# Fitting a minibinder to a probable acetyltransferase

Our target is a probable acetyltransferase from Alphaproteobacteria: MSTSIRQANATDAEALIACIDAAYAKYASRIFDLPAVSAGTPEEIDQGQVWVITENGKVIAGLFLSAQKGFLKLANLAVHPDHAGKGLGRALMDHAENEAKRQGFGEMRLSTHVGMPENVAMYQYLGWQEYERSGNRVSMRKLLQTPKRRV

Our starting point is this 67-residue minibinder: MSAGSGMLSPEEILRFFEREEREAARRYRAALASGDEGSAERAREERDYLRELQRQHRRHLERAARR

This is the structural model for those sequences.
Amino acid sequence: MSTSIRQANATDAEALIACIDAAYAKYASRIFDLPAVSAGTPEEIDQGQVWVITENGKVIAGLFLSAQKGFLKLANLAVHPDHAGKGLGRALMDHAENEAKRQGFGEMRLSTHVGMPENVAMYQYLGWQEYERSGNRVSMRKLLQTPKRRV
Amino acid sequence: MSAGSGMLSPEEILRFFEREEREAARRYRAALASGDEGSAERAREERDYLRELQRQHRRHLERAARR
């Protein structure tokens, strides 16, 4: 298996945009007010908190993190539909938690959409808890275990 | 101002639960083999919960595909 998680660089932007758009297109028949979910991808890559999974040199999944005051935000997550079922979503979620711990955060947050109840169910299964709803946005958080100072 | 984040396709979510169910079933069998009744019960409950989530999401995917 030649899949690996690495930090994105500027040359990944077009492939990442295509990956995100393909993944979100699966919601087009359900949600008419889909936002421009891939907007700002080059700027986010430049901030150094974007990760990709490649297979045979092609970007097939992406993870976008954003450091905030007091938490690390999971800003975006996408797996190309042609590569579903390979465990890539779980691998990126695990990577995000490891990055939050490495960067010194005790809490992660994300937002998702009320029209995507299967995403909410997945995050709840993974230990995330909803803390707010505002319009169509569902806001969720996960508290992380911090290492003890002395072990 | 993008509102979308942390979202996987409906099919990827189903595959996620299928994979987690297989892992829970593996933990169940290992716990039985080692005689760890507490871990076996938790793994069985997790497997059964994941099966129910999968049934719900498969019905949704089937209805969407008919459109």
């Amino acid at each position: 298996m030649s899949t690996s998680i690495r930090q994105a660089n500027a040359t990944d932007a077009e492939a990442l945009i295509a990956c995100i758009d393909a993944a979100y297109a699966k919601y087009a028949s359900r949600i008419f007010d889909l936002p421009a979910v891939s907007a700002g991808t080059p700027e986010e890559i430049d901030q150094g908190q974007v990760w990709v999974i490649t297979e045979n040199g092609k970007v097939i999944a992406g993870l976008f993190l954003s450091a905030q005051k007091g938490f690390l935000k999971l800003a975006n997550l996408a797996v190309h539909p042609d590569h579903a079922g390979k465990g890539l979503g779980r691998a990126l979620m695990d990577h995000a938690e490891n990055e939050a711990k490495r960067q010194g955060f005790g809490e992660m947050r994300l937002s998702t959409h009320v029209g995507m109840p299967e995403n909410v169910a997945m995050y709840q299964y993974l230990g995330w808890q909803e803390y707010e709803r505002s319009g169509n946005r569902v806001s969720m958080r996960k508290l992380l275990q911090t290492p003890k100072r002395r072990v | 101002m993008s509102a979308g984040s942390g979202m996987l396709s409906p099919e990827e979510i189903l595959r996620f639960f299928e994979r987690e169910e297989r892992e829970a079933a593996r933990r169940y069998r290992a716990a039985l083999a080692s005689g760890d009744e507490g871990s076996a019960e938790r793994a069985r409950e997790e497997r059964d919960y994941l099966r129910e989530l999968q049934r719900q999401h498969r019905r949704h995917l089937e209805r969407a595909a008919r459109r």

The binder meets the target with an amino-terminal loop and two helices. The loop lies among the target's Tyr24, Tyr27, Leu77 and Met116. The first helix runs past the target's Ala84 and Gly85 toward Arg90, and both helices touch the target helix carrying Glu118, Met122 and Tyr125.

Every structure and every effect of a mutation here is inferred from computational prediction, not measured. Each design is made from, and compared with, the best so far, which I call the incumbent.

## The binder's first helix and loop

Following a mutation that puts glutamate in place of its Phe16, the binder is predicted to bind far more weakly. The phenylalanine rests against the target's Arg90, Met122, Tyr125 and Leu126, whereas the glutamate version cannot be placed reliably on the target. This largely nonpolar patch probably suits a ring better than a carboxylate, even with an arginine nearby.

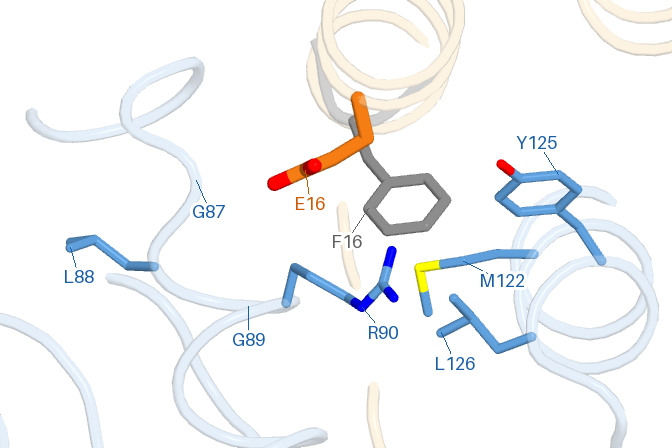
Glutamate (orange) in place of the binder's Phe16 (gray), with target residues including Arg90, Met122, Tyr125 and Leu126 in blue. Dashes in these pictures mark polar contacts in a single prediction; the text follows the consensus of the predictions, so the two can differ.

With methionine in place of the binder's Leu8 and glutamine in place of Leu50, predicted binding goes down sharply. Leu8 nestles among the target's Leu77, Ala78, Val79 and Met122, and Leu50 leans on the target's Tyr125. No dependable complex emerges, and either the more flexible methionine or the polar glutamine could be responsible.

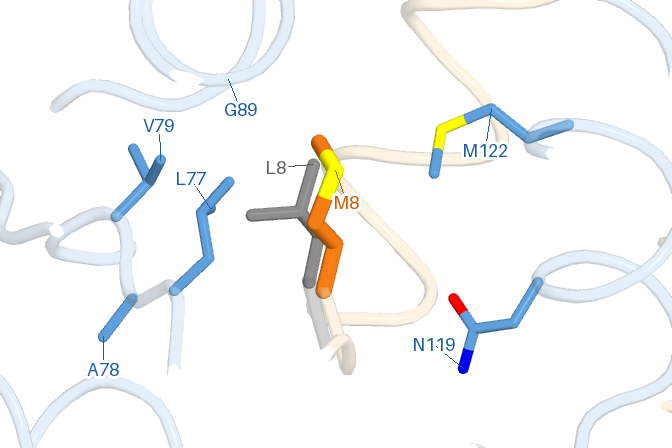
Methionine in place of the binder's Leu8, among the target's Leu77, Ala78, Val79 and Met122.

Introduced into the binder, isoleucine in place of Glu12 and aspartate in place of Glu20 give a modelled affinity that is severely compromised. Glu12 hydrogen-bonds to the backbone of the target's Gly85, while Glu20 forms a salt bridge with the target's Arg90 and a hydrogen bond with its Tyr125. The new arrangement is uncertain, but isoleucine's side chain cannot hydrogen-bond, and aspartate may be too short to reach.

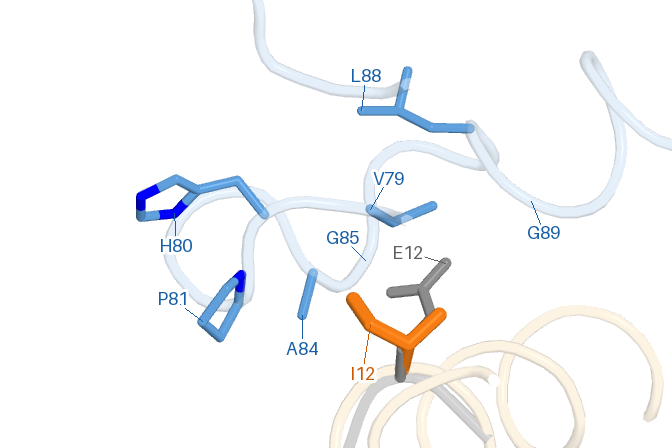
Isoleucine in place of the binder's Glu12, near the target's Val79, Ala84 and Gly85.

With asparagine in place of its Met7 and tryptophan in place of Ser9, the binder is expected to bind more weakly. Asparagine keeps methionine's contacts with the target's Tyr24 and Met116 and adds a hydrogen bond to Thr112. Tryptophan spreads beyond the target's Lys26 to Tyr27, Pro81 and Ala84. Meanwhile the binder's Leu8, Glu12 and Arg15 lose touch with the target's Ala78, Val79 and Ala84, respectively, so the gains may come at the neighbors' expense. The starting design remains the incumbent.

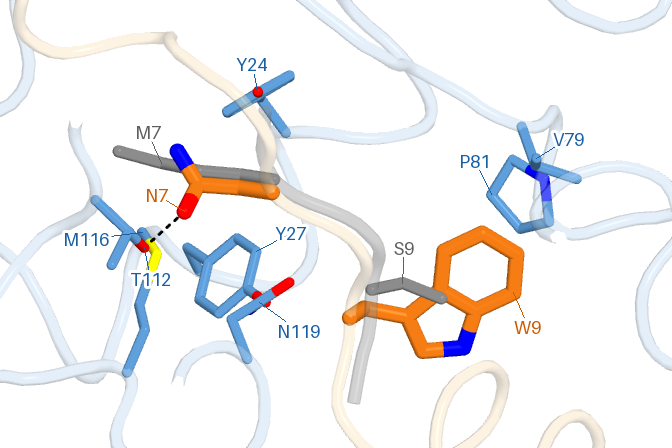
Asparagine and tryptophan in place of the binder's Met7 and Ser9, with the target's Tyr24, Tyr27, Pro81 and Thr112.

## The target's Tyr125 helix and its surroundings

What happens with lysine in place of the binder's Glu46 and arginine in place of His60? Predicted binding goes up. Lysine still lies against the target's Tyr125, though without glutamate's hydrogen bond, and the binder's Tyr49 joins it there. Arginine touches the target's Pro117, whereas histidine hydrogen-bonded to its Arg30. These contacts do not clearly explain the gain or tell us which mutation earns it. Both go forward in the new incumbent.

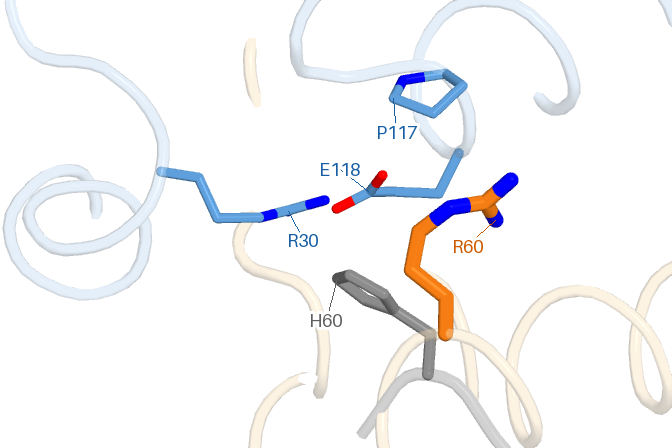
Arginine in place of the binder's His60, with the target's Arg30, Pro117 and Glu118.

Glycine in place of the binder's Glu20, together with phenylalanine in place of Leu50, gives a much lower computed affinity. Both original residues touch the target's Tyr125, and the variant finds no convincing fit. Glycine cannot form the salt bridge to the target's Arg90 and tends to loosen helices, while phenylalanine may be too bulky.

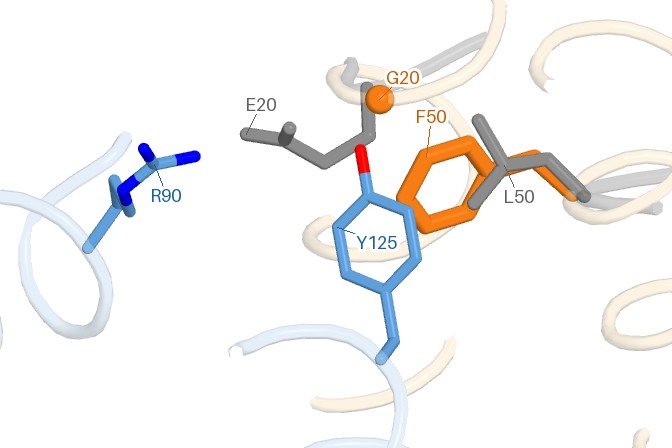
Glycine and phenylalanine in place of the binder's Glu20 and Leu50, overlaid on the earlier pose beside the target's Arg90 and Tyr125.

Once it carries valine in place of Arg19 and lysine in place of Glu20, the binder is predicted to bind far more weakly. Arg19 ordinarily rests on the target's Gly87. We have no trustworthy structure for this design, but a positive lysine facing the target's Arg90 would plausibly turn attraction into repulsion.

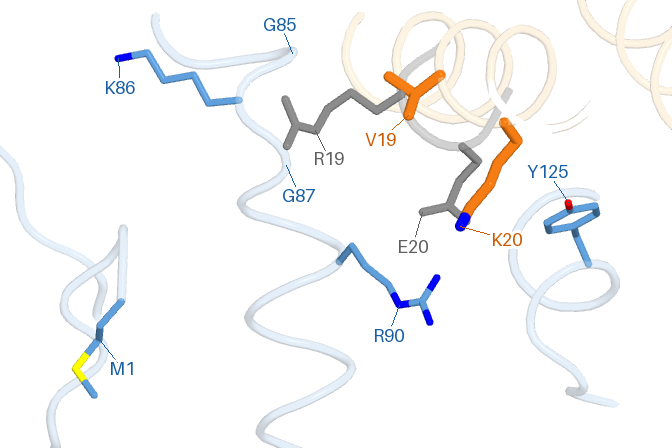
Valine and lysine in place of the binder's Arg19 and Glu20, near the target's Gly87, Arg90 and Tyr125.

With lysine in place of the binder's Leu50, and nothing else changed, modelled binding drops steeply. Lysine keeps the contact with the target's Tyr125 and even hydrogen-bonds to it. However, the binder's Tyr49 leaves that ring, and its Phe17 leaves the target's Ala121. The added bond apparently cannot pay for disturbed nonpolar packing.

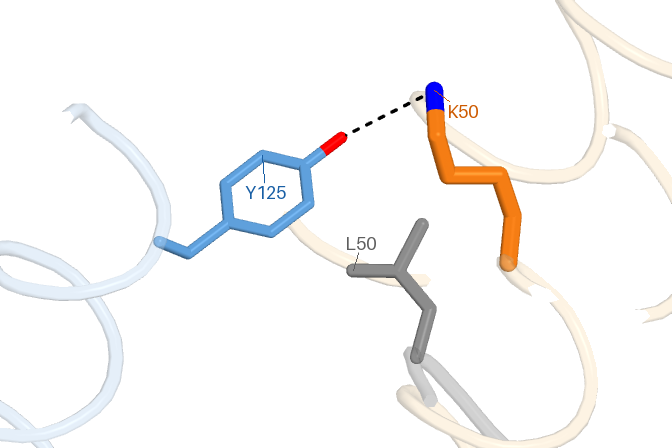
Lysine in place of the binder's Leu50, beside the target's Tyr125.

Introduced into the binder's loop, phenylalanine in place of Met7 and arginine in place of Leu8 leave predicted affinity greatly reduced. In the incumbent, Met7 touches the target's Tyr24, Leu34 and Met116, and Leu8 sits among the target's Leu77, Val79 and Met122. The variant's position is unresolved. Burying a charge in that oily pocket is a likely cost, though the new ring may contribute.

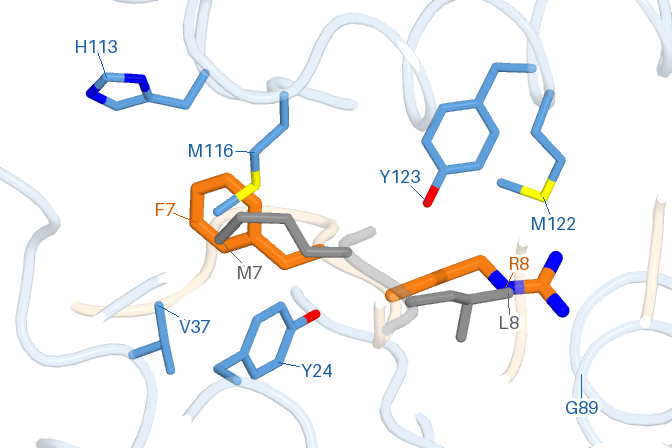
Phenylalanine and arginine in place of the binder's Met7 and Leu8, with the target's Tyr24, Met116, Met122 and Tyr123.

Given lysine in place of its Glu20 and histidine in place of Leu50, the binder is expected to hold the target far more weakly. No reliable complex is modelled. I suspect both repulsion from the target's Arg90 and poorer packing on its Tyr125, but this design cannot separate them.

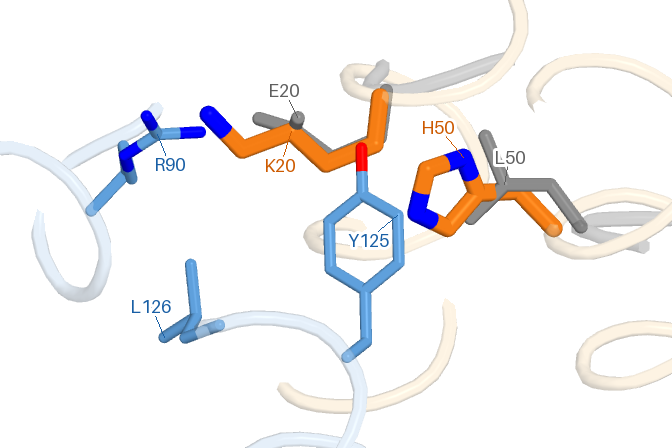
Lysine and histidine in place of the binder's Glu20 and Leu50, overlaid on the earlier pose with the target's Arg90, Tyr125 and Leu126.

What happens with lysine in place of the binder's Arg27 and phenylalanine in place of Leu50 is that computed binding falls a long way. Neither side chain at binder position 27 makes lasting contact with the target. Phenylalanine still meets the target's Tyr125, to which the binder's Lys46 now hydrogen-bonds. Yet the binder's Phe16, Phe17 and Arg19 part from the target's Arg90, Ala121 and Gly87, respectively. The larger ring may displace the first helix, although an indirect effect of Lys27 remains possible.

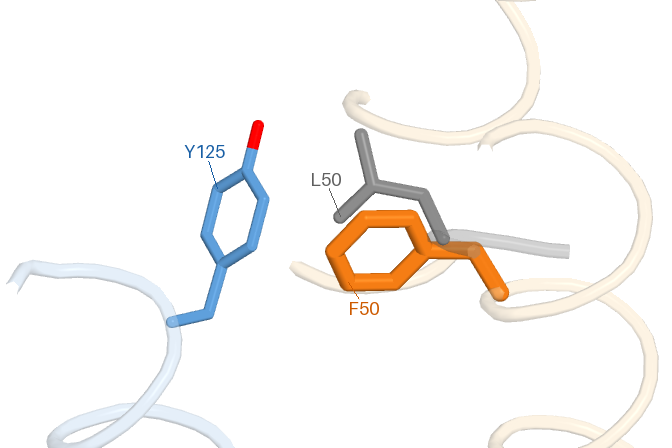
Phenylalanine in place of the binder's Leu50, beside the target's Tyr125.

On its own, tyrosine in place of the binder's Leu50 gives a predicted affinity that is badly compromised. Leucine fits against the target's Tyr125, while this design has no well-defined placement. The isolated mutation supports the idea that an aromatic ring is the wrong shape here.

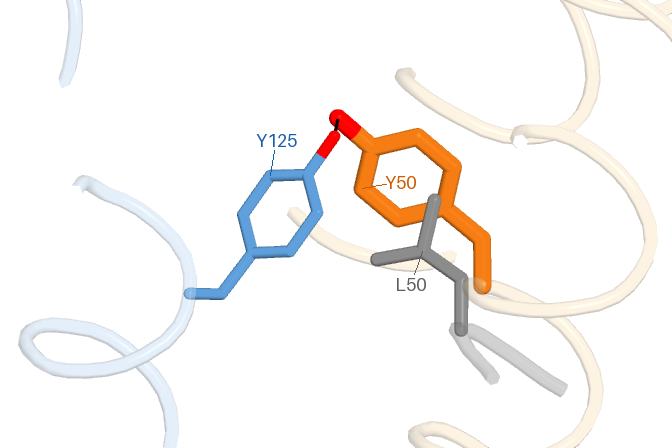
Tyrosine in place of the binder's Leu50, with the target's Tyr125.

## Between the target's Tyr24 and Glu118

Following mutations that put glutamate in place of its Leu8 and leucine in place of Ile13, the binder is modelled as binding far more weakly. Ile13 normally touches the target's Glu118, Asn119 and Met122. The new contacts cannot be read with confidence, but a charge in the nonpolar pocket that holds the binder's Leu8 is again a plausible cause.

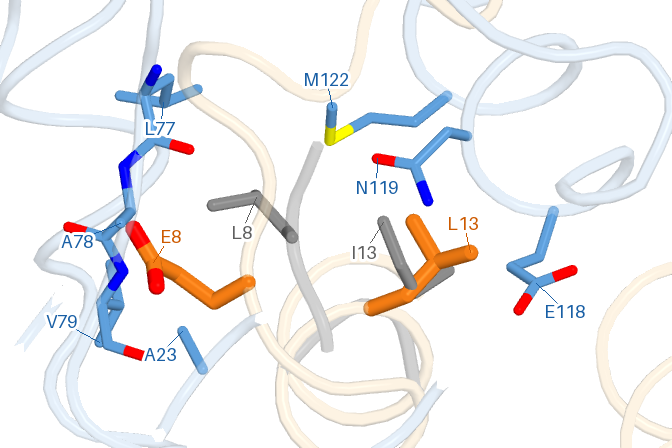
Glutamate and leucine in place of the binder's Leu8 and Ile13, overlaid on the earlier pose near the target's Leu77, Val79, Glu118 and Met122.

With threonine in place of the binder's Met7 and valine in place of Ile13, predicted binding rises. Threonine retains the target's Tyr24 and Met116, exchanges Leu34 for Tyr27, and hydrogen-bonds to Thr112. Valine retains the target's Glu118 and Met122 but gives up Asn119. Smaller side chains may let this corner settle better. Remember that the asparagine design also bonded to Thr112, so that bond guarantees nothing. We carry both mutations forward without crediting either alone.

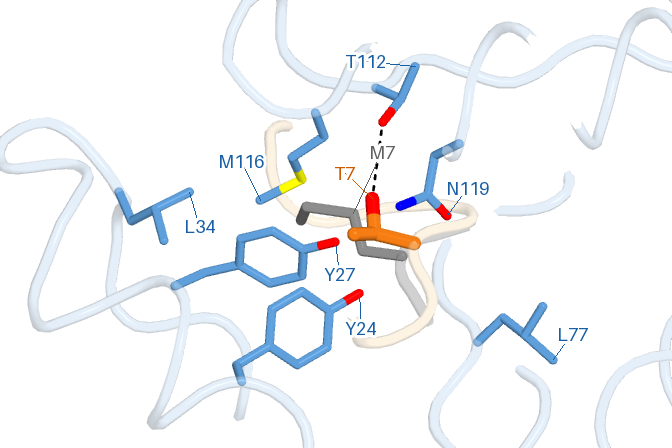
Threonine in place of the binder's Met7, among the target's Tyr24, Tyr27, Thr112 and Met116.

Introduced into this incumbent, aspartate in place of Pro10 lowers the expected affinity. Proline rests against the target's Tyr27. Aspartate makes a backbone hydrogen bond to that tyrosine but brings its negative charge close to the target's Glu118. The repulsion may outweigh a new salt bridge between Glu118 and the binder's Arg60, and we keep the proline.

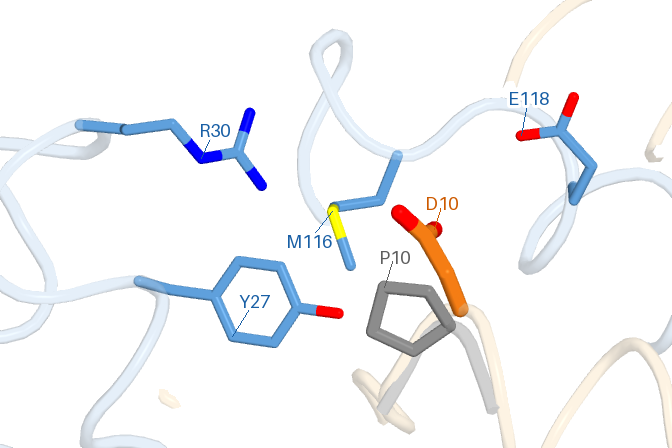
Aspartate in place of the binder's Pro10, near the target's Tyr27 and Glu118.

With glutamine in place of its His57, the binder is predicted to bind more strongly. Histidine simply lies against the target's Glu118, whereas glutamine also hydrogen-bonds to it. The binder's Arg60 now touches that glutamate too, while its Val13 loses the target's Met122. A flexible amide seems a good partner for this carboxylate, and the design becomes the incumbent.

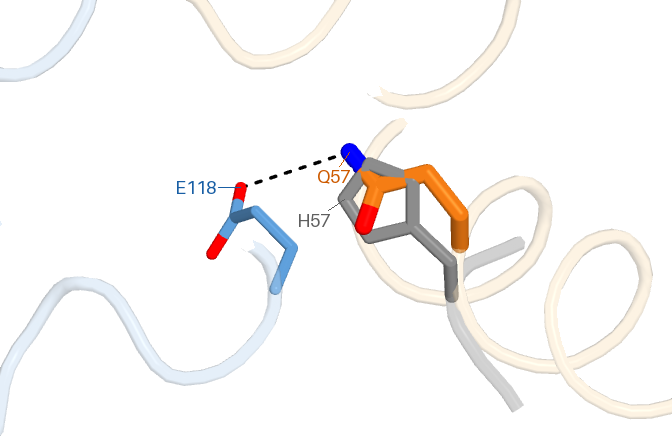
Glutamine in place of the binder's His57, beside the target's Glu118.

## The target's loop at Gly85

What happens with phenylalanine in place of the binder's Glu12? Computed binding goes down. The ring keeps the contacts with the target's Val79 and Ala84 and reaches Gly89, but the hydrogen bond to the Gly85 backbone is gone. Extra packing apparently does not replace it, so the incumbent stands.

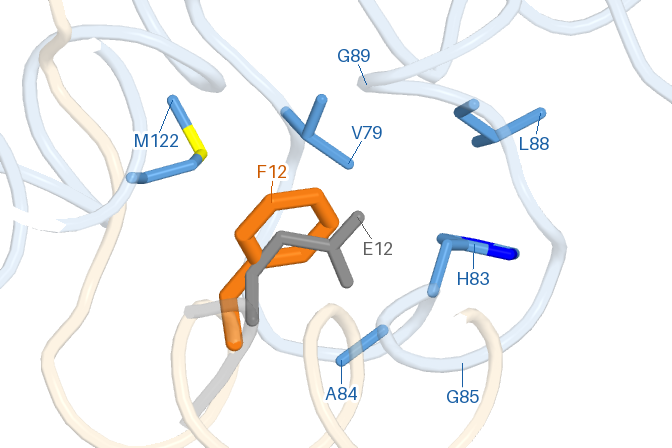
Phenylalanine in place of the binder's Glu12, with the target's Val79, Ala84, Gly85 and Gly89.

Introduced into the binder, arginine in place of Glu12 gives a far poorer predicted affinity. Of glutamate's partners on the target, only Val79 remains. The binder's Thr7 also trades hydrogen bonds with the target's Tyr24 and Leu77 for one with Thr112. Glycine-rich loops often offer backbone amides to anions, which could explain why neither arginine nor a nonpolar side chain serves as well here.

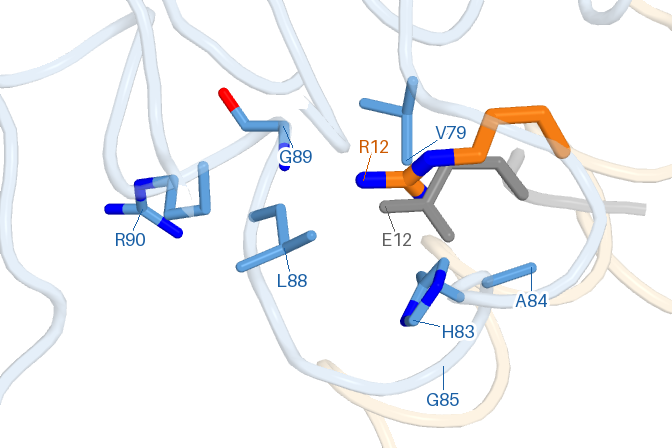
Arginine in place of the binder's Glu12, with the target's Val79, Ala84, Gly85 and Arg90.

## The whole interface

The best design overall has threonine in place of Met7, valine in place of Ile13, lysine in place of Glu46, glutamine in place of His57 and arginine in place of His60. It is predicted to bind far better than the start, with a confidently modelled interface.

Here is its sequence: MSAGSGTLSPEEVLRFFEREEREAARRYRAALASGDEGSAERAREKRDYLRELQRQQRRRLERAARR

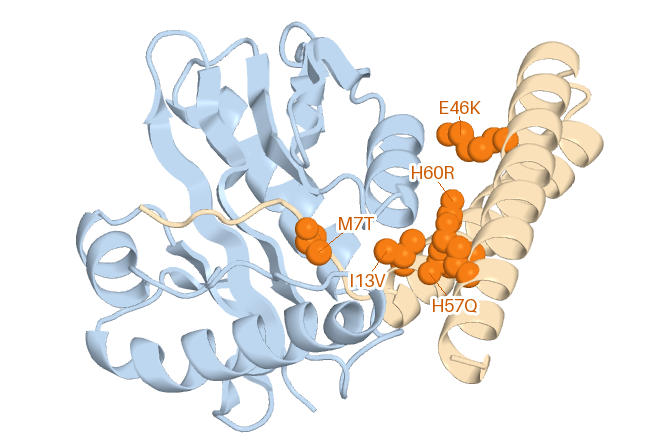
The final complex, with the target in pale blue, the binder in pale orange and the side chains that differ from the start as orange spheres.

So what does this target want? The predictions favor nonpolar anchors of a particular shape: the binder's Phe16 against the target's Met122, Tyr125 and Leu126, and the binder's Leu50 against Tyr125. They also favor glutamate at binder position 12, bonded to the target's Gly85 backbone, and glutamine at 57, bonded to the target's Glu118. Single mutations support each of these preferences.

Paired mutations give less certain evidence for leucine at binder position 8, in the target's Leu77 and Val79 pocket, and for glutamate at 20, reaching the target's Arg90 and Tyr125. The binder's Thr7 and Val13 are favored as a pair, as are its Lys46 and Arg60.

The predictions argue against charges at the nonpolar anchors, aromatic rings at binder position 50, and like charges facing the target's Arg90 or Glu118. Above all, they favor preserving the existing fit, since a new hydrogen bond or a broader contact can still accompany weaker predicted binding when neighboring residues lose their hold.